The target is the probable transcription termination protein NusA from an Altiarchaeales archaeon, possibly a single domain of it.

Target sequence: MSRIKISADDLQLIKLFEKTTGARVKDCVHGEGAIGFIVAEGDMGLAIGKNGSKIKKVKDAMKSNIIVVEYSDNESNFLKNIFHPVPVKKLDLTMQDGKKSAKIQVAKKDRGKAIGEGGVKIKMARIIAERHHNIAEIILQTV

Starting antibody Fv, with each chain numbered sequentially: VH: EVQLQQSGPELEKPGASVKISCKASGYDETVYEMNWVKQSNGKSLEWIGNILPILGRTSYNQKFKGRATLTVDKSSSTAYMQLKSLTSEDSAVYYCARRVVIDISFSYWGQGTTLTVSS VL: DIQMTQSPASLSASVGETVTITCRASKNVDDELAWYQQKQGKSPQLLVYNADNLKEGVPSRFSGSGSGTQFSLKINSLQPEDFGSYYCQHGDFNYTTFGGGTKLEIK

In silico complex, binder last:
Amino acid sequence: MSRIKISADDLQLIKLFEKTTGARVKDCVHGEGAIGFIVAEGDMGLAIGKNGSKIKKVKDAMKSNIIVVEYSDNESNFLKNIFHPVPVKKLDLTMQDGKKSAKIQVAKKDRGKAIGEGGVKIKMARIIAERHHNIAEIILQTV
Amino acid sequence: EVQLQQSGPELEKPGASVKISCKASGYDETVYEMNWVKQSNGKSLEWIGNILPILGRTSYNQKFKGRATLTVDKSSSTAYMQLKSLTSEDSAVYYCARRVVIDISFSYWGQGTTLTVSS
Amino acid sequence: DIQMTQSPASLSASVGETVTITCRASKNVDDELAWYQQKQGKSPQLLVYNADNLKEGVPSRFSGSGSGTQFSLKINSLQPEDFGSYYCQHGDFNYTTFGGGTKLEIK
């Protein structure tokens, strides 16, 4: 239902990504320490490329750390896609006071990967989840 | 079609700094980063560095790192290359060149700016 | 660091002749090589990208070939306007290196 607003500068970054990879891009978001690209469902293989060849070109062209997420209309699948390749063991979505909260459980060995260096991955996850599915909070737990 | 117009000739003394401009006009949606190239003695081509205007991110040839500074003014579509601590070896023609293909090649070049460094 | 060795450094030929200029990379660069023409007093102009793709508007008498470490630019049936300097180039978004150039002169 909500429309995503994309700046003129971000449209240019989307064009560069699409021309480099062939993937269709739905959104471009800026986080602390990375640029996130939300690619259309089914286009993750194009975005990454064989042996990561396409995403390497994007990183080089933008001189930036890049996080790529596959879009899904399904909230649970989208949240799992955000943390890919880290397996999500359990996911609980709740509504409290009109706000969505997601509880994400990963294996203890995977906690570092889910957070990312300097918290880059979890910070980006929160921005993307809020922006696309109005998820106000992500709580990361280990099992 | 993209056109690149560079600033005019420069005459400087050793130890000075120079700032060369490159104004882009026209339209080509495939145009990406701006590159700077030095040509010495009418023959040798050396890459100085590049800048991606959207993000202001740069890469430099190690030979020029610390002496060259690449910037852009997006509102005027103008890129700049500043070179400090000039010596006579910096006397050359300097080109801006713009990548159009998502690869290695430069499809658009400025007309060149001659820099003369003499005491 | 990848070094580009271009040969010959100079070449004399007559109008109507066919010439070949070569460029050798110190390491495998796949097809990431471009060729430029520079006429006296002018800026370089792109002729060939990705080793063998002719830029729009470049006459078909020009052709590029090669991959890996060995590359060639061939000019069939030389015309008066083809005399000048030629450069090969390799790089990526983070670096660029040029060959030493070939001056093509009228015989």

All structures and binding effects described here are computed, and none is measured.

## Heavy position 59

Q: What happens when heavy serine 59, in CDR-H2, is changed to tyrosine?

A: Predicted affinity falls against the starting design, which remains the baseline. Ser59 hydrogen-bonds to the target's Lys63, whereas the tyrosine variant has no reliable pose. Tyrosine keeps a hydroxyl but holds it much farther from the backbone, probably too far out for the same bond.

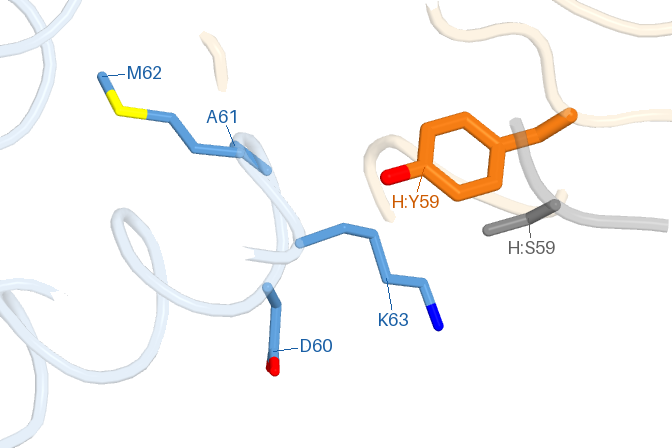
Heavy serine 59 to tyrosine beside target Asp60, Ala61, Met62 and Lys63, with the old side chain gray, the new one orange and target residues blue. Each close-up shows one of several predicted models, with close polar atoms joined by dashes; a bond that most other predictions lack is treated as absent in the text.

## Heavy position 57

Q: How does heavy arginine 57 to isoleucine fare, in the same loop?

A: This substitution lowers predicted affinity and is dropped. Arg57 lies against target Lys63 and hydrogen-bonds to its backbone. The variant cannot be placed with confidence, plausibly because isoleucine has neither arginine's reach nor its side-chain donors.

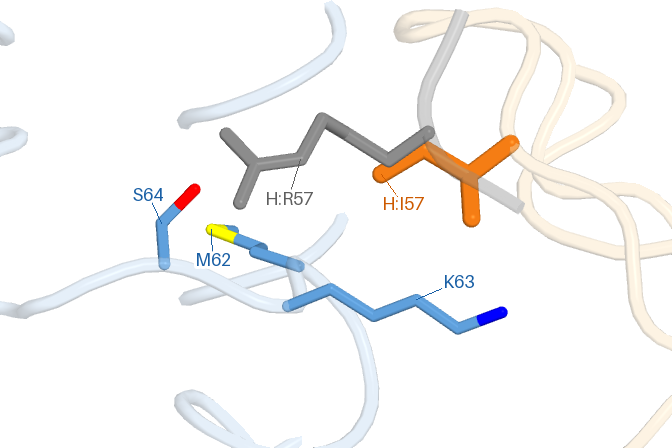
Heavy arginine 57 to isoleucine, with target Met62, Lys63 and Ser64.

## Light position 94

Q: What follows from light asparagine 94 to serine, in CDR-L3?

A: Predicted affinity falls, so asparagine stays. Asn94 also hydrogen-bonds to target Lys63, and with serine the binding arrangement becomes uncertain. A short hydroxyl side chain may not reach where the amide does.

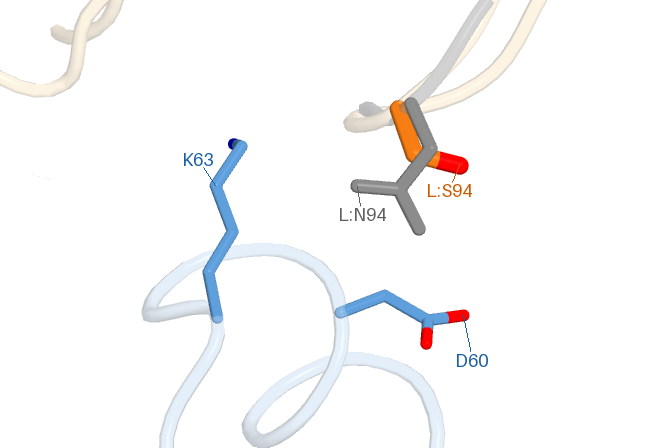
Light asparagine 94 to serine, near target Asp60 and Lys63.

## Heavy position 55

Q: What does heavy leucine 55 to threonine do in CDR-H2?

A: The result is a fall in predicted affinity, and the baseline stands. Leu55 rests on a hydrophobic patch formed by target Leu13, Ile35 and Met62. The variant has no dependable pose, and the smaller, more polar threonine presumably covers that patch less well.

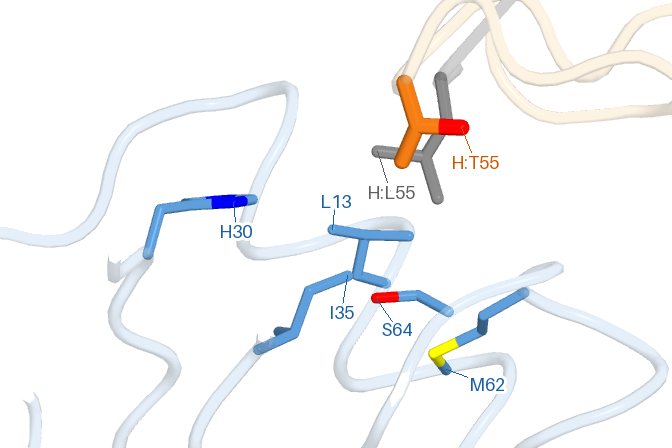
Heavy leucine 55 to threonine, with target Leu13, His30, Ile35, Met62 and Ser64.

## Heavy position 58

Q: And heavy threonine 58 to leucine, also in CDR-H2?

A: Predicted affinity falls, and threonine is kept. Thr58 only grazes target Lys63, yet with leucine the complex is no longer confidently modelled. So faint a contact does not explain the result.

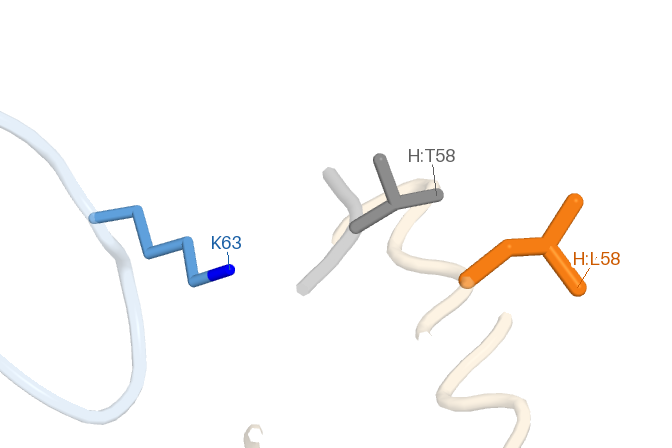
Heavy threonine 58 to leucine, beside target Lys63.

## Heavy position 55, second substitution

Q: How does heavy leucine 55 to phenylalanine compare with the baseline?

A: Its predicted affinity falls, and it is set aside. Leucine's packing on target Leu13, Ile35 and Met62 gives way to an uncertain pose. Phenylalanine is hydrophobic too, so the patch seems to select for size and shape as well, and a rigid ring may fit it poorly.

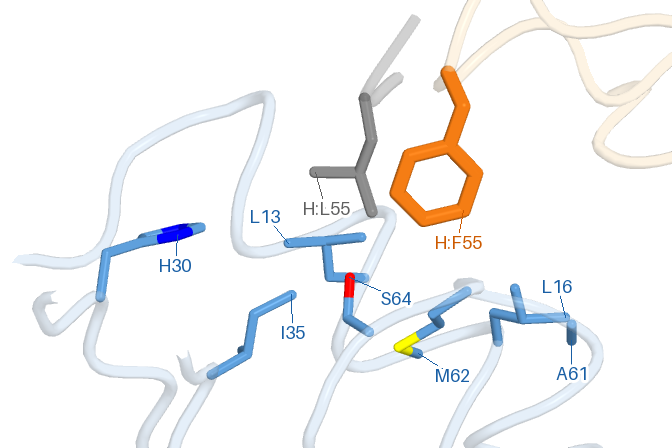
Heavy leucine 55 to phenylalanine, among target Leu13, Leu16, His30, Ile35, Ala61, Met62 and Ser64.

## Heavy position 55, third substitution

Q: What about heavy leucine 55 to arginine?

A: Predicted affinity falls here too, leaving leucine in place. No trustworthy pose emerges, and a charge is likely costly against the nonpolar Leu13, Ile35 and Met62 of the target. Taken together, the three substitutions suggest a need for a medium-sized aliphatic side chain.

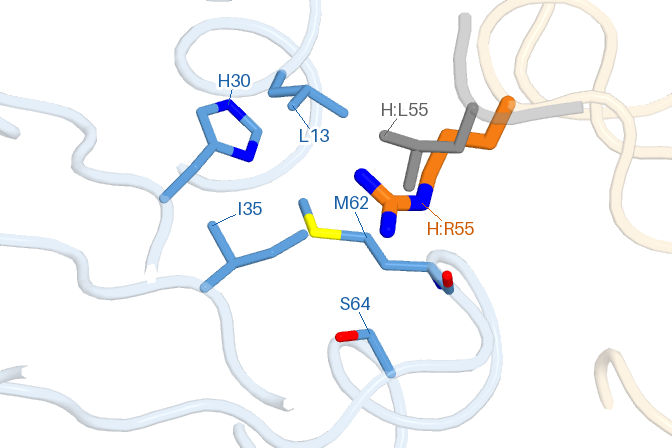
Heavy leucine 55 to arginine, shown with target Leu13, His30, Ile35, Met62 and Ser64.

## Heavy position 32

Q: In CDR-H1, what is the effect of heavy tyrosine 32 to tryptophan?

A: It brings predicted affinity down and is not kept. Tyr32 leans on Leu16 in a target helix, while the variant's placement is unresolved. Tryptophan is still aromatic, but its larger ring system may not suit the space that tyrosine occupies.

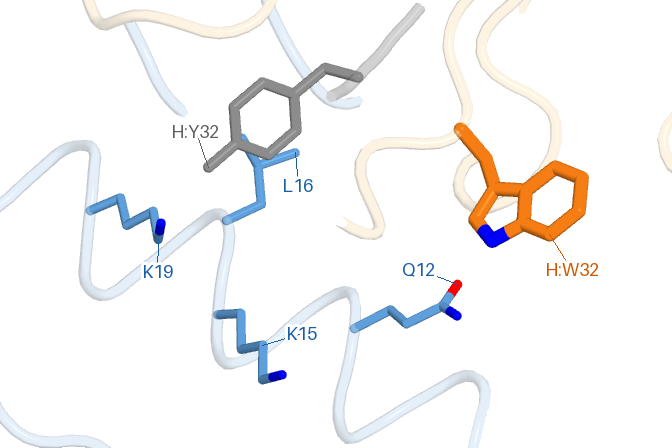
Heavy tyrosine 32 to tryptophan, laid onto the baseline pose, with target Gln12, Lys15, Leu16 and Lys19.

## Heavy position 102

Q: What comes of heavy isoleucine 102 to proline, in CDR-H3?

A: Predicted affinity falls, and the baseline is unchanged. Ile102 packs against target Lys19, whose side chain is largely hydrocarbon. The variant yields no convincing pose, perhaps because proline reaches less far or forces the loop into another shape.

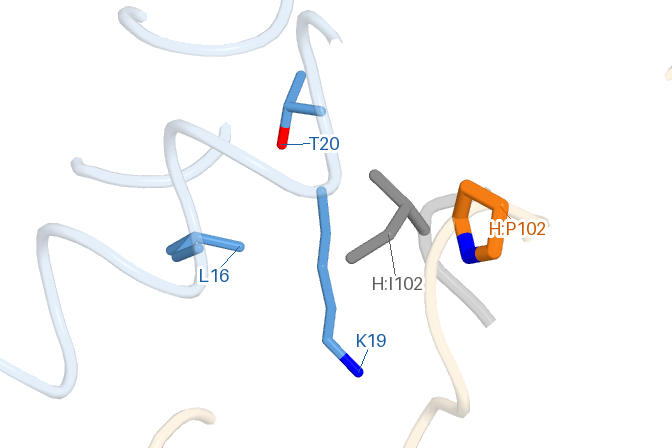
Heavy isoleucine 102 to proline, superimposed on the baseline pose, with target Leu16, Lys19 and Thr20.

## Heavy position 32, second substitution

Q: How does heavy tyrosine 32 to leucine turn out?

A: The variant falls below the baseline in predicted affinity and is discarded. Leucine could in principle take over tyrosine's contact with target Leu16, but no reliable arrangement is found. Since a larger and a smaller hydrophobic residue both lose, tyrosine's particular shape or its hydroxyl may matter.

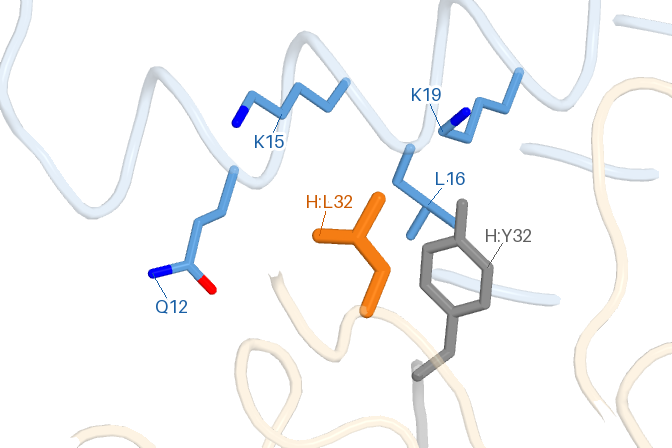
Heavy tyrosine 32 to leucine, near target Gln12, Lys15, Leu16 and Lys19.

## Heavy position 54

Q: Back in CDR-H2, what does heavy isoleucine 54 to leucine change?

A: Predicted affinity falls, so isoleucine remains. Ile54 nestles against Gln12 and Leu13 on a target helix, and with leucine the pose is in doubt. The two residues are isomers, which points to branching near the backbone as important for the fit or the loop's shape.

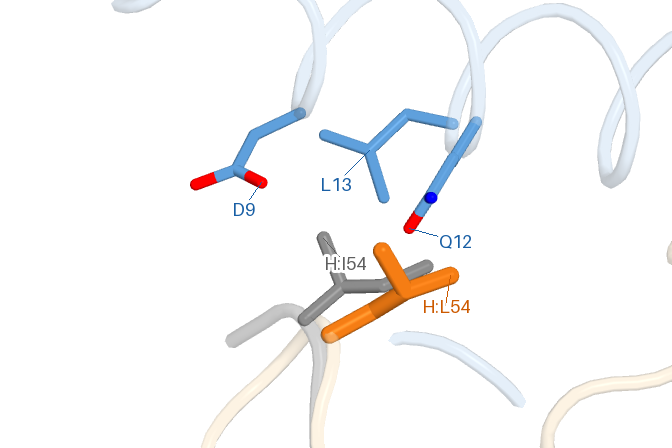
Heavy isoleucine 54 to leucine, with target Asp9, Gln12 and Leu13.

## Light position 94, second substitution

Q: Where does light asparagine 94 to threonine leave the design?

A: Predicted affinity falls, and the substitution is dropped. Asparagine's hydrogen bond to target Lys63 cannot be confirmed for threonine, as the variant's placement is unreliable. With serine losing as well, the amide's length and geometry appear to serve better than a short hydroxyl side chain.

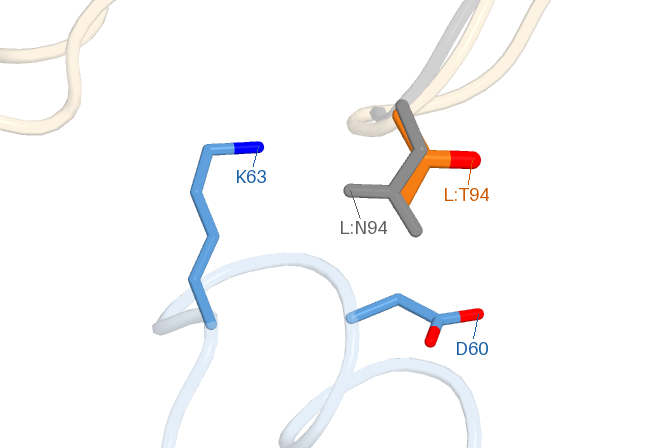
Light asparagine 94 to threonine, overlaid on the baseline pose, with target Asp60 and Lys63.

## Heavy position 32, third substitution

Q: What happens with heavy tyrosine 32 to aspartate?

A: Down goes predicted affinity, and tyrosine stays. The ring that touches target Leu16 is replaced by a short, charged group, and the complex is poorly determined. All three replacements lose despite their different chemistry, so tyrosine may help shape its own loop as well as touch the target.

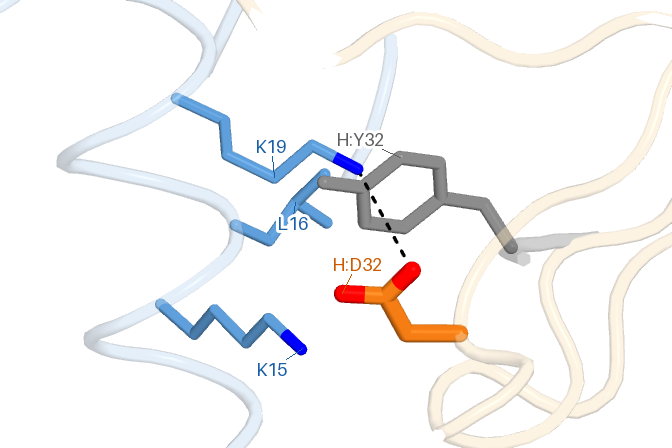
Heavy tyrosine 32 to aspartate, beside target Lys15, Leu16 and Lys19.

## Light position 93

Q: What results from light phenylalanine 93 to proline, in CDR-L3?

A: Predicted affinity rises sharply, and this variant becomes the baseline. Locally the contacts are the same: like phenylalanine, proline packs on target Asp60 and Ala61 and makes a backbone hydrogen bond to Lys63.

The differences lie elsewhere. Heavy Glu29 gains a backbone hydrogen bond to target Gln12, and heavy Val31 now packs on Gln12 and Leu16, while heavy Tyr32 loses its contact with Leu16. Light Asp92 is no longer close to the like charge of target Asp60. One reading is that the compact, rigid proline steadies CDR-L3 and lets the whole antibody settle differently.

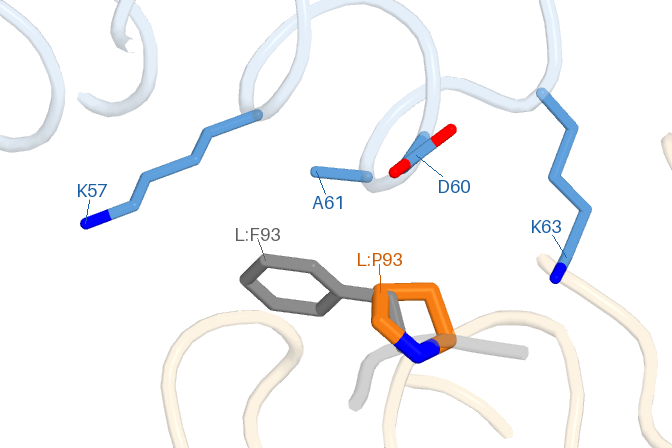
Light phenylalanine 93 to proline, with target Lys57, Asp60, Ala61 and Lys63.

## Heavy position 33

Q: With light Pro93 carried forward, what does heavy glutamate 33 to leucine do in CDR-H1?

A: Predicted affinity rises, and the substitution joins the baseline. Glu33 forms a salt bridge with target Lys63 in the Pro93 design, whereas leucine only brushes that lysine. Meanwhile, light Asn94 gains a hydrogen bond to the backbone of target Asp60.

Why might giving up a salt bridge help? A charged group pays to shed water at an interface, and Lys63 has several other partners, so the glutamate may cost more than it returns.

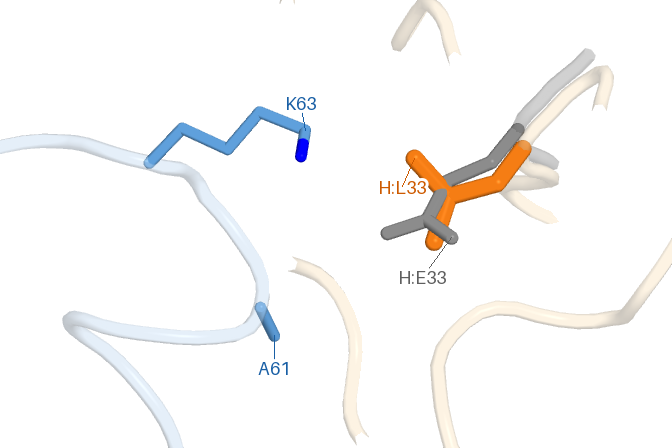
Heavy glutamate 33 to leucine, near target Ala61 and Lys63.

## What the predictions favor

The best design overall carries light phenylalanine 93 to proline and heavy glutamate 33 to leucine. Its predicted affinity is far above that of the start, and its interface is modelled with confidence.

Final sequence: VH: EVQLQQSGPELEKPGASVKISCKASGYDETVYLMNWVKQSNGKSLEWIGNILPILGRTSYNQKFKGRATLTVDKSSSTAYMQLKSLTSEDSAVYYCARRVVIDISFSYWGQGTTLTVSS VL: DIQMTQSPASLSASVGETVTITCRASKNVDDELAWYQQKQGKSPQLLVYNADNLKEGVPSRFSGSGSGTQFSLKINSLQPEDFGSYYCQHGDPNYTTFGGGTKLEIK

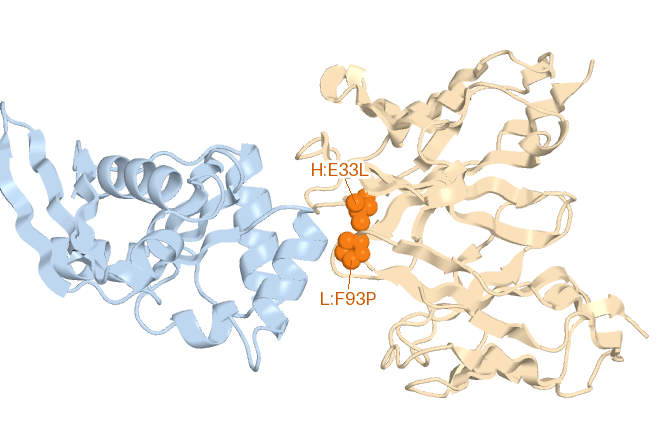
The whole final complex, with the target pale blue, the binder pale orange and the side chains that differ from the start as orange spheres.

The predictions favor surrounding target Lys63 with hydrogen bonds, from heavy Asn50 and Ser59, light Asn94 and the backbone of light Pro93, while heavy Arg57 bonds to the lysine's backbone. A salt bridge from heavy position 33 is dispensable, and leucine does better there. At light position 93, proline is much preferred to phenylalanine against target Asp60 and Ala61.

The neighboring surface favors aliphatic side chains of the right shape. Heavy Leu55 covers target Leu13, Ile35 and Met62, and heavy Ile54 meets Asp9, Gln12 and Leu13. Heavy Val31 and Val101 share target Leu16, heavy Leu52 rests on Met62 and Lys63, and heavy Ile102 lies along Lys19. Heavy Lys74 adds a salt bridge to target Asp9. Light Asp92 is again near target Asp60 in the final model, a possible repulsion that no substitution at that position tests.

The predictions argue against polar, charged or aromatic replacements for heavy Leu55, short hydroxyl side chains at light position 94, and proline at heavy position 102. They also favor keeping heavy Arg57, Thr58 and Ser59, and caution that even mild swaps of heavy Tyr32 or Ile54 lower predicted affinity, at least in the starting design where they are tried.